The starting design is a 67-residue minibinder of three helices, set against a mostly helical surface of a DUF4844 domain-containing protein from a Bacteroidota bacterium. Every structure and every statement about binding here comes from computation, and none from measurement.

Target sequence: MKKLLFFFISLFALHSVAVNKENKLQNNSPENIITGKLESFIKEKKFQPDEVLMYPGINSKPLKTKLTELVNESAKDFMQVAASNPSDESYQIKIKAGLERFNTYYSELSSEDLDRIYHYFEQLIEIVGLKNPGNYLKKWRYG

Starting binder sequence: MPDPIRLARALGASMEELILLDYRRYVGKAVERFERRSKGASPEERAEAFAEFVELLAELYERYIAN

This is the structural model for those sequences.
């Protein structure tokens, strides 16, 4: 856990190279860092077994592929917000829309699958540094 | 395959009660995993299983309780 914090701080420091010797950090916007992290998130395989979090994964390849597309659509929504006019409210709208994409699959999803989707949205919130994500994620799962 | 969180929510549990229920479910799973890996294990394997169990408990606490 503390390595993740150091990793985040190191990413900020490593964005230093630019045309100008002293302006390298000034030319690397937080938006570019966020977009890079979201692109990495999209490339990661989803719904795979995860022993650390005791997640068994999804065995059905068609279901795993479809749910991965839905999660990644939300990451693309976050990229769009980051590139345009980011605000807590703009991200909250995308969280709600993204979670609603899973509604038609609800009867096919185990408790562990629902928790995994919840975890992916927590990762998206953390990637963009969203200070007020609102209550939609917690309400979708718990409430 | 009913989701126990969904069932408890339908029965009127509060959001905090549901989060604690989910936390307790995962702690229970962590205990079961530790017991399985420790049974018949060498002292070194048991120590490794216990270290991983402690790390998992810390992660579950951070995920469900510390926030």
């Amino acid at each position: 856990m503390k390595k993740l914090l150091f990793f985040f701080i190191s990413l900020f420091a490593l964005h230093s190279v630019a045309v100008n010797k002293e302006n390298k950090l000034q030319n690397n916007s937080p938006e570019n860092i966020i977009t890079g992290k979201l692109e990495s998130f999209i490339k990661e395989k989803k719904f795979q077994p995860d022993e650390v979090l005791m997640y068994p994964g999804i065995n059905s390849k068609p279901l795993k592929t479809k749910l991965t597309e839905l999660v990644n659509e939300s990451a693309k929504d976050f990229m769009q917000v980051a590139a345009s006019n980011p605000s807590d409210e703009s991200y909250q709208i995308k969280i709600k829309a993204g979670l609603e994409r899973f509604n038609t699959y609800y009867s096919e999803l185990s408790s562990e699958d629902l928790d995994r989707i919840y975890h992916y949205f927590e990762q998206l919130i953390e990637i963009v540094g969203l200070k007020n994500p609102g209550n939609y994620l917690k309400k979708w799962r718990y409430g | 395959m009913p989701d126990p969180i969904r069932l408890a929510r339908a029965l009127g549990a509060s959001m905090e009660e549901l989060i604690l229920l989910d936390y307790r479910r995962y702690v229970g799973k962590a205990v079961e995993r530790f017991e399985r890996r420790s049974k018949g294990a060498s002292p070194e394997e048991r120590a490794e299983a216990f270290a991983e169990f402690v790390e998992l408990l810390a992660e579950l606490y951070e995920r469900y309780i510390a926030n």

The binder's second helix supplies much of the interface. Its Leu18, Ile19 and Asp22 gather around target Tyr142, its Arg25 and Tyr26 reach target Asp115, and its Tyr26, Lys29, Ala30 and Arg33 lie against target Met54. Near the start of the chain, binder Asp3 pairs with target Arg141. From the third helix, binder Leu56 meets target Met54, and binder Arg63 reaches target His119 and Glu122. Each mutant is built on, and compared with, the best design so far, called the template.

L18F in the binder is expected to lower affinity for the target. Leu18 rests against target Tyr142, but with phenylalanine there the complex cannot be modelled reliably, so there are no new contacts to inspect. The ring may be too bulky for the space beside the tyrosine. The starting design remains the template.

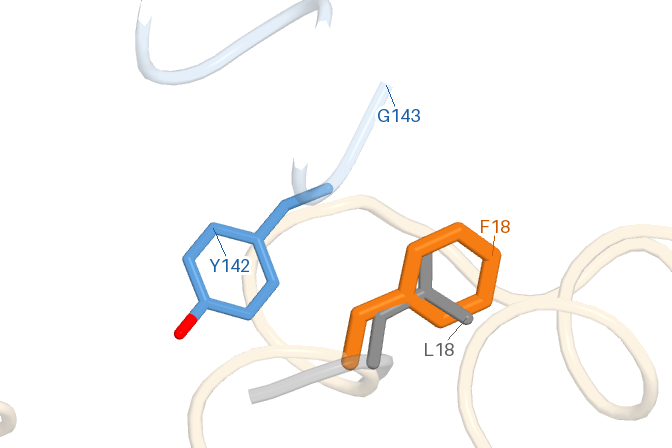
Binder mutation L18F beside target Tyr142 and Gly143, with the old side chain in gray, the new one in orange and target residues in blue. In every panel, a dashed line is a polar contact in that particular model; the text follows the consensus of the predictions, so the two can differ.

Our model suggests that M15Q together with N67Q enhances recognition of the target. In the binder's second helix, Met15 lies against target Lys138 and Lys139. Gln15 keeps the Lys138 contact and adds a hydrogen bond to the backbone of target Gly143, a job that suits an amide. At the binder's tail, Asn67 has no lasting contact, and Gln67 only grazes target Lys138. The hydrogen bond is a plausible source of the gain, but neither mutation is tested alone. Both enter the template.

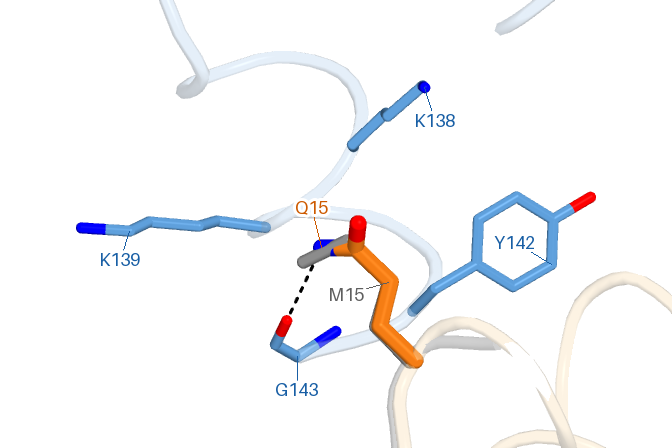
Binder mutation M15Q with target Lys138, Lys139, Tyr142 and Gly143.

The D22A and L56V variant is predicted to be a far weaker binder than the template. Binder Asp22 forms a hydrogen bond with target Tyr142, which an alanine side chain cannot do. Binder Leu56 touches target Met54, and valine has a shorter reach. The mutant yields no trustworthy placement on the target, so either loss, or both, could be responsible. Neither mutation is kept.

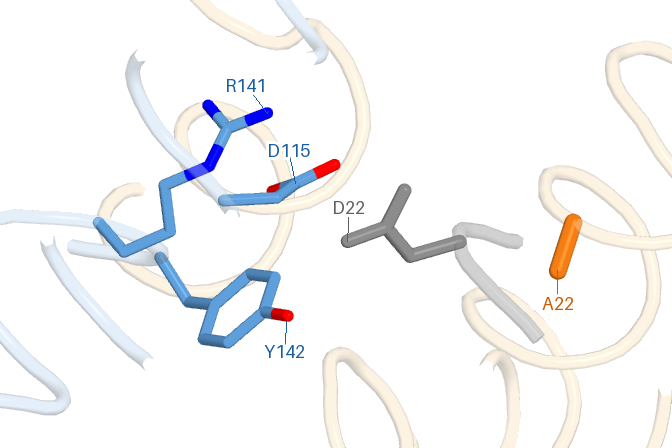
Binder mutation D22A, laid onto the earlier design's pose, with target Asp115, Arg141 and Tyr142.

The predicted consequence of R6L is preserved binding. Arg6, in the binder's first helix, only brushes target Tyr106 in this template, and leucine makes similarly faint contact with target Leu114 and Arg141. Trading one marginal contact for another appears to matter little, and the template keeps its arginine.

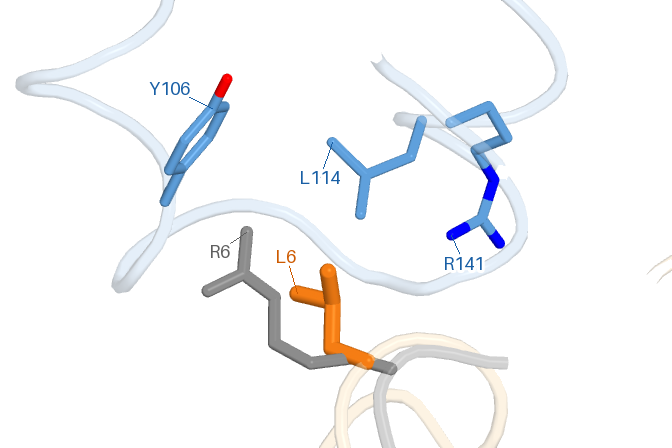
Binder mutation R6L with target Tyr106, Leu114 and Arg141.

The binder bearing R33M is modelled to engage the target less tightly than the template does. Arg33, late in the second helix, both leans on target Met54 and donates a hydrogen bond to the backbone of target Glu51. Methionine preserves the packing but has no side-chain donor, which probably explains the decline. A salt bridge between binder Arg63 and target Glu122, absent from the current template, appears without making up the difference. Arg33 stays.

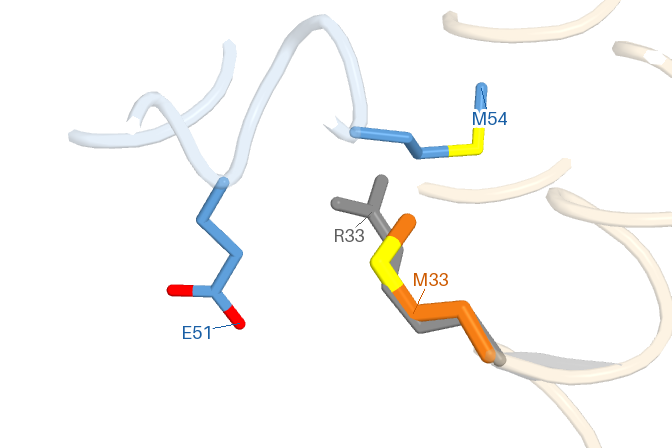
Binder mutation R33M with target Glu51 and Met54, the old binder laid onto the new pose.

E59Q in the binder is expected to leave affinity for the target intact. Glu59, in the third helix, sits against target Leu53, whereas glutamine just skims target Val52. Binder Arg63 again pairs with target Glu122. Since the target neighbours of position 59 are nonpolar, its charge seems to contribute little. The template is unchanged.

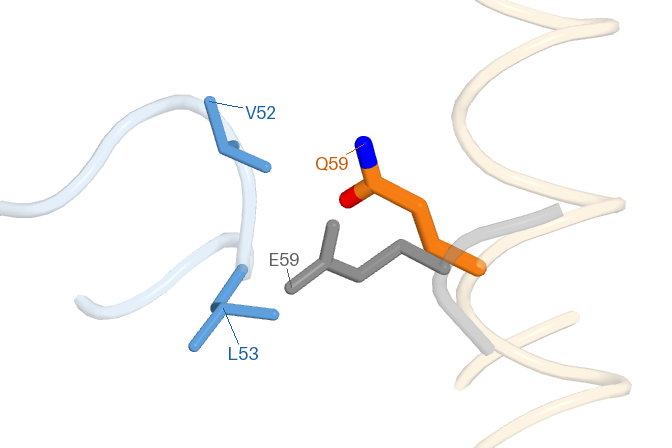
Binder mutation E59Q with target Val52 and Leu53.

Our model suggests that L56T improves recognition of the target. Leucine at this third-helix position offers only nonpolar contact with target Met54. Threonine keeps that contact, adds packing against target Val52 and forms a hydrogen bond with the Val52 backbone. Nearby, binder Glu55 also comes to rest on target Val52, while binder Glu52 ends up near the like charge of target Glu51. The likely lesson is that a small side chain with both a methyl and a hydroxyl can serve nonpolar groups and exposed backbone at once, outweighing any repulsion. L56T joins the template.

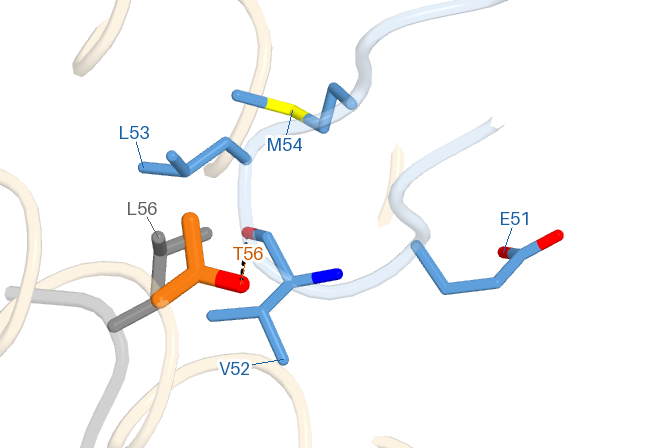
Binder mutation L56T with target Glu51, Val52, Leu53 and Met54.

The K39E variant is computed to be no different from the template in binding. Position 39 lies in a binder loop, where neither lysine nor glutamate holds a contact with the target. That separation probably explains why even a reversed charge goes unnoticed. The mutation is not carried forward.

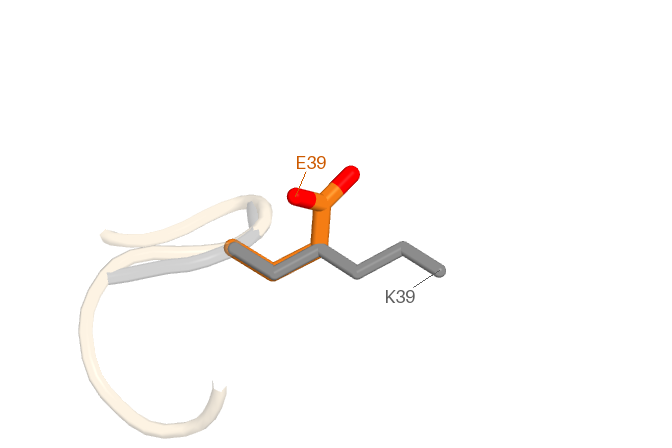
Binder mutation K39E, the old binder laid onto the new pose, with no target residue near enough to draw.

The expected consequence of L60F is greatly weakened binding. Leu60, in the binder's third helix, lightly touches target Leu53, and phenylalanine instead grazes target Tyr142. Other contacts shift too: binder Tyr26 loses its packing against target Glu112, and binder Arg63 leaves target Leu53 while gaining the salt bridge to target Glu122. The larger ring may unsettle its neighbours, so a residue with little direct contact is not necessarily free to change. Leu60 is retained.

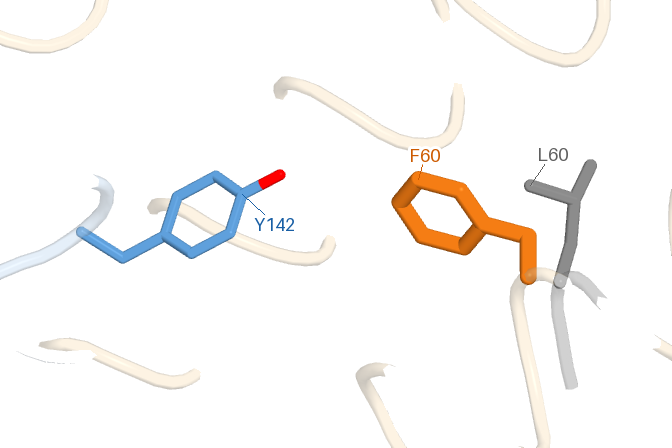
Binder mutation L60F with target Tyr142, the old binder laid onto the new pose.

The binder bearing R6M is predicted to engage the target about as tightly as the template does. In this template, binder Arg6 both lies against target Tyr106 and forms a hydrogen bond with it, while methionine keeps only the packing. Taken with the leucine mutant, this suggests that position 6 needs neither its charge nor its hydrogen bond. With no gain, the template stands.

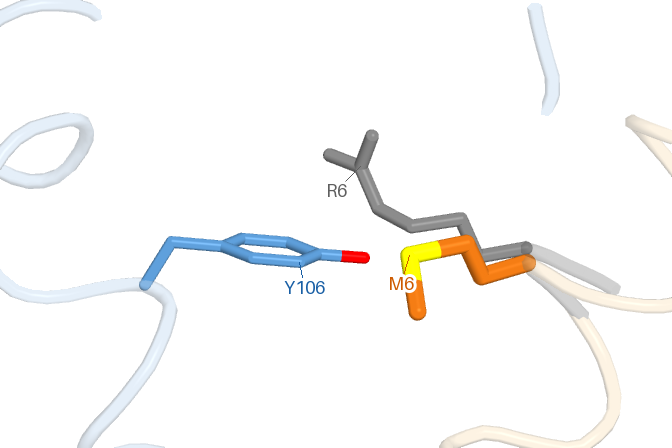
Binder mutation R6M with target Tyr106.

L18Y and Y26H together in the binder are expected to lower affinity for the target sharply. Both sit in the second helix, where Leu18 contacts target Tyr142, and Tyr26 spans target Met54, Glu112 and Asp115, forming a hydrogen bond with the last. No dependable arrangement emerges for the mutant. Tyrosine at 18 may crowd the site, as suspected for phenylalanine, and the shorter histidine may fall short of target Asp115, but the effects cannot be separated. Both are discarded.

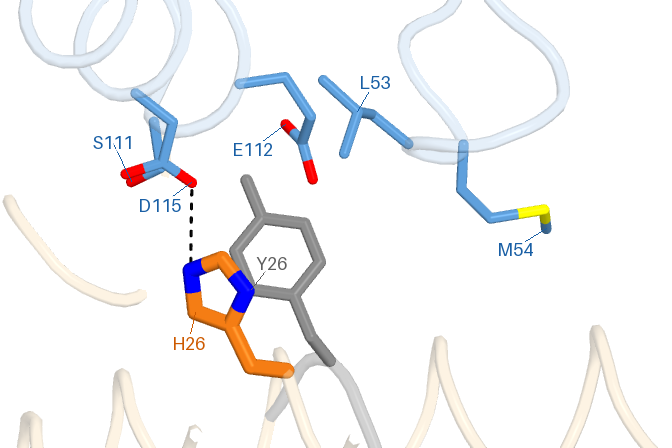
Binder mutation Y26H with target Leu53, Met54, Ser111, Glu112 and Asp115.

Our model suggests that D22I combined with R33K severely hinders recognition of the target. Isoleucine cannot reproduce the hydrogen bond from binder Asp22 to target Tyr142. Lysine keeps the charge of binder Arg33 but may not reach the backbone of target Glu51 in the same way. These are inferences from the template, since the mutant's binding mode is uncertain, and neither mutation can be blamed alone. The pair is dropped.

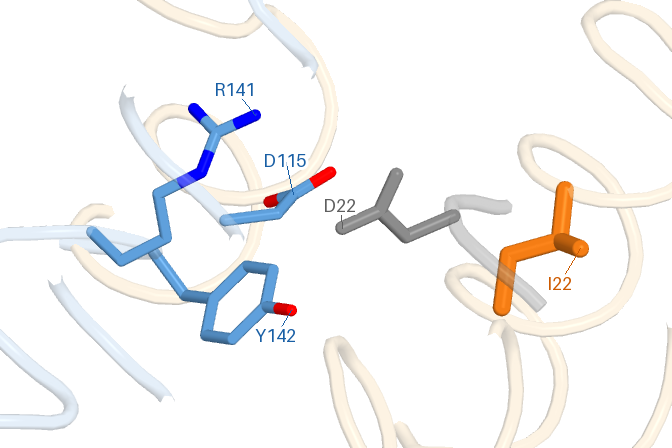
Binder mutation D22I, laid onto the earlier design's pose, with target Asp115, Arg141 and Tyr142.

The D22N variant is predicted to be a stronger binder than the template. Binder Asp22 forms a hydrogen bond with target Tyr142, but it also places a negative charge next to target Asp115. Asparagine is nearly the same shape, is neutral and can donate hydrogen bonds. It keeps the bond to the tyrosine, though not the packing, and adds a bond to target Asp115. Turning a repulsive neighbour into a partner probably explains the gain. Alanine and isoleucine also remove the charge but offer no such bonds, which fits their poor showing in double mutants. D22N enters the template.

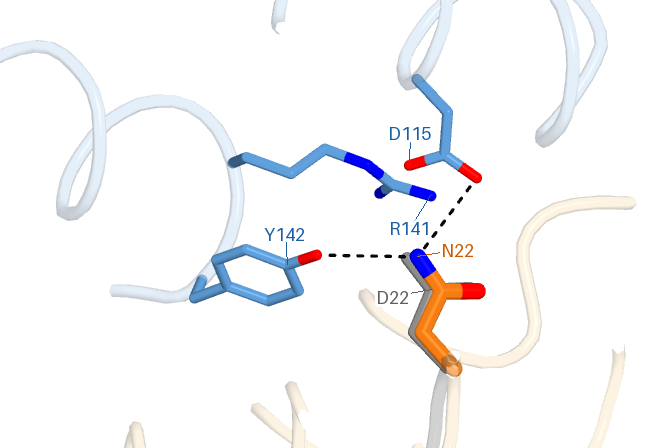
Binder mutation D22N with target Asp115, Arg141 and Tyr142.

The computed consequence of L18A is preserved binding. Alanine gives up most of the leucine's contact with target Tyr142. Meanwhile, binder Arg9 gains hydrogen bonds to the backbone of target Tyr142 and Gly143, binder Ile19 meets target Lys138, and binder Asp3 loses its packing against target Ser111. These adjustments may balance out. Position 18 seems to tolerate shrinking better than it tolerates an aromatic ring. The template keeps leucine.

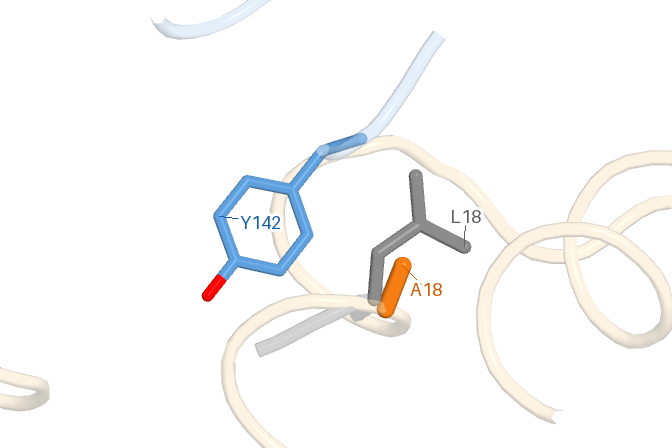
Binder mutation L18A with target Tyr142.

The binder bearing E59A is expected to hold the target about as tightly as the template does. Binder Glu59 now rests on target Val52 and Leu53, both of which alanine scarcely reaches. Elsewhere, binder Gln15 gains contact with target Tyr142, and binder Lys29 loses contact with target Met54. As with glutamine, the result suggests that the glutamate is dispensable, but replacing it brings no benefit and it stays.

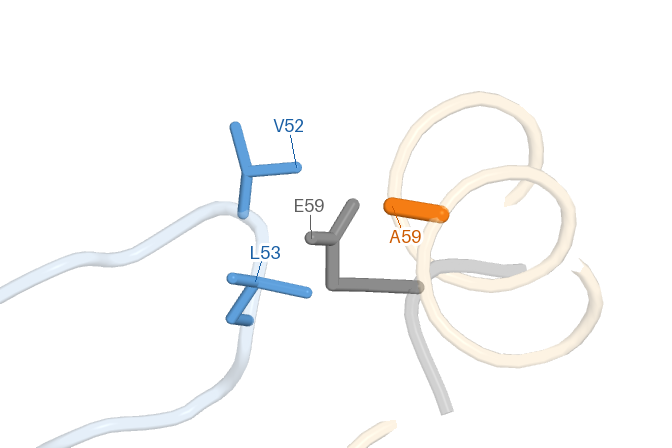
Binder mutation E59A with target Val52 and Leu53.

R33I with L60I in the binder is expected to reduce affinity for the target. Ile33 still contacts target Met54 but lacks the arginine's hydrogen bond to the backbone of target Glu51. Leu60 brushes target Leu53 and Met54, and Ile60 only the latter, while binder Tyr26 again loses its packing against target Glu112. The missing hydrogen bond echoes R33M and the lost packing echoes L60F, so either mutation could contribute. Neither is adopted.

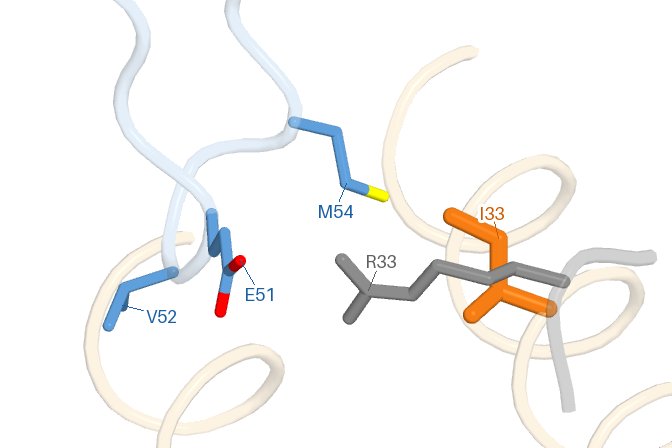
Binder mutation R33I with target Glu51, Val52 and Met54.

Our model suggests that E32A does not affect recognition of the target. Although binder Glu32 directly precedes Arg33, neither it nor alanine makes a persistent target contact. Consecutive residues in a helix point in different directions, which is probably why one can matter while its neighbour does not. The template is left as it is.

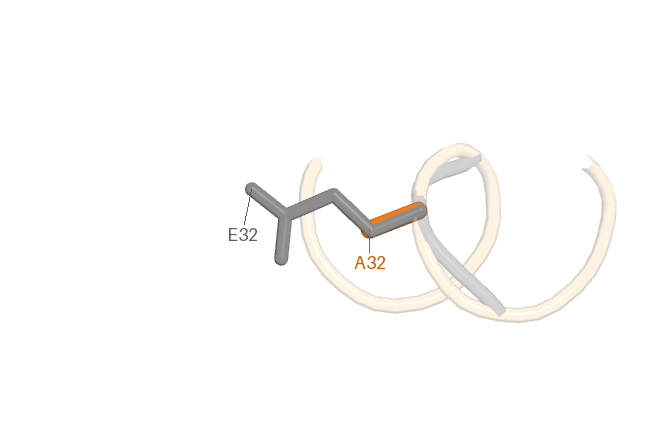
Binder mutation E32A, with no target residue near enough to draw.

The best design overall carries M15Q, D22N, L56T and N67Q. It is predicted to bind far better than the starting design, and its interface is modelled with confidence.

Final binder sequence: MPDPIRLARALGASQEELILLNYRRYVGKAVERFERRSKGASPEERAEAFAEFVETLAELYERYIAQ

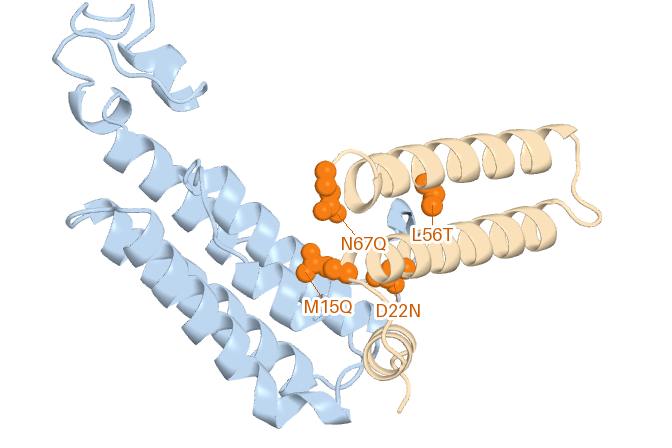
The whole final complex, with the target in pale blue, the binder in pale orange and the side chains that differ from the start as orange spheres.

For this target, the predictions favor side chains that add hydrogen bonds without adding bulk. At binder position 22 they favor a neutral amide linking target Asp115 and Tyr142. At 56 they favor threonine and at 33 arginine, each touching target Met54 while bonding to nearby target backbone, at Val52 and Glu51 respectively. Glutamine at 15, bonded to the backbone of target Gly143, and tyrosine at 26, bonded to target Asp115, fit the same pattern, though the evidence for both comes from paired mutations. Binder positions 6, 32, 39 and 59 accept the substitutions tried, and position 18 accepts leucine or alanine. The predictions argue against aromatic rings at binder positions 18 and 60, a purely nonpolar side chain at 33, and an acid at 22, where nonpolar replacements are also suspect.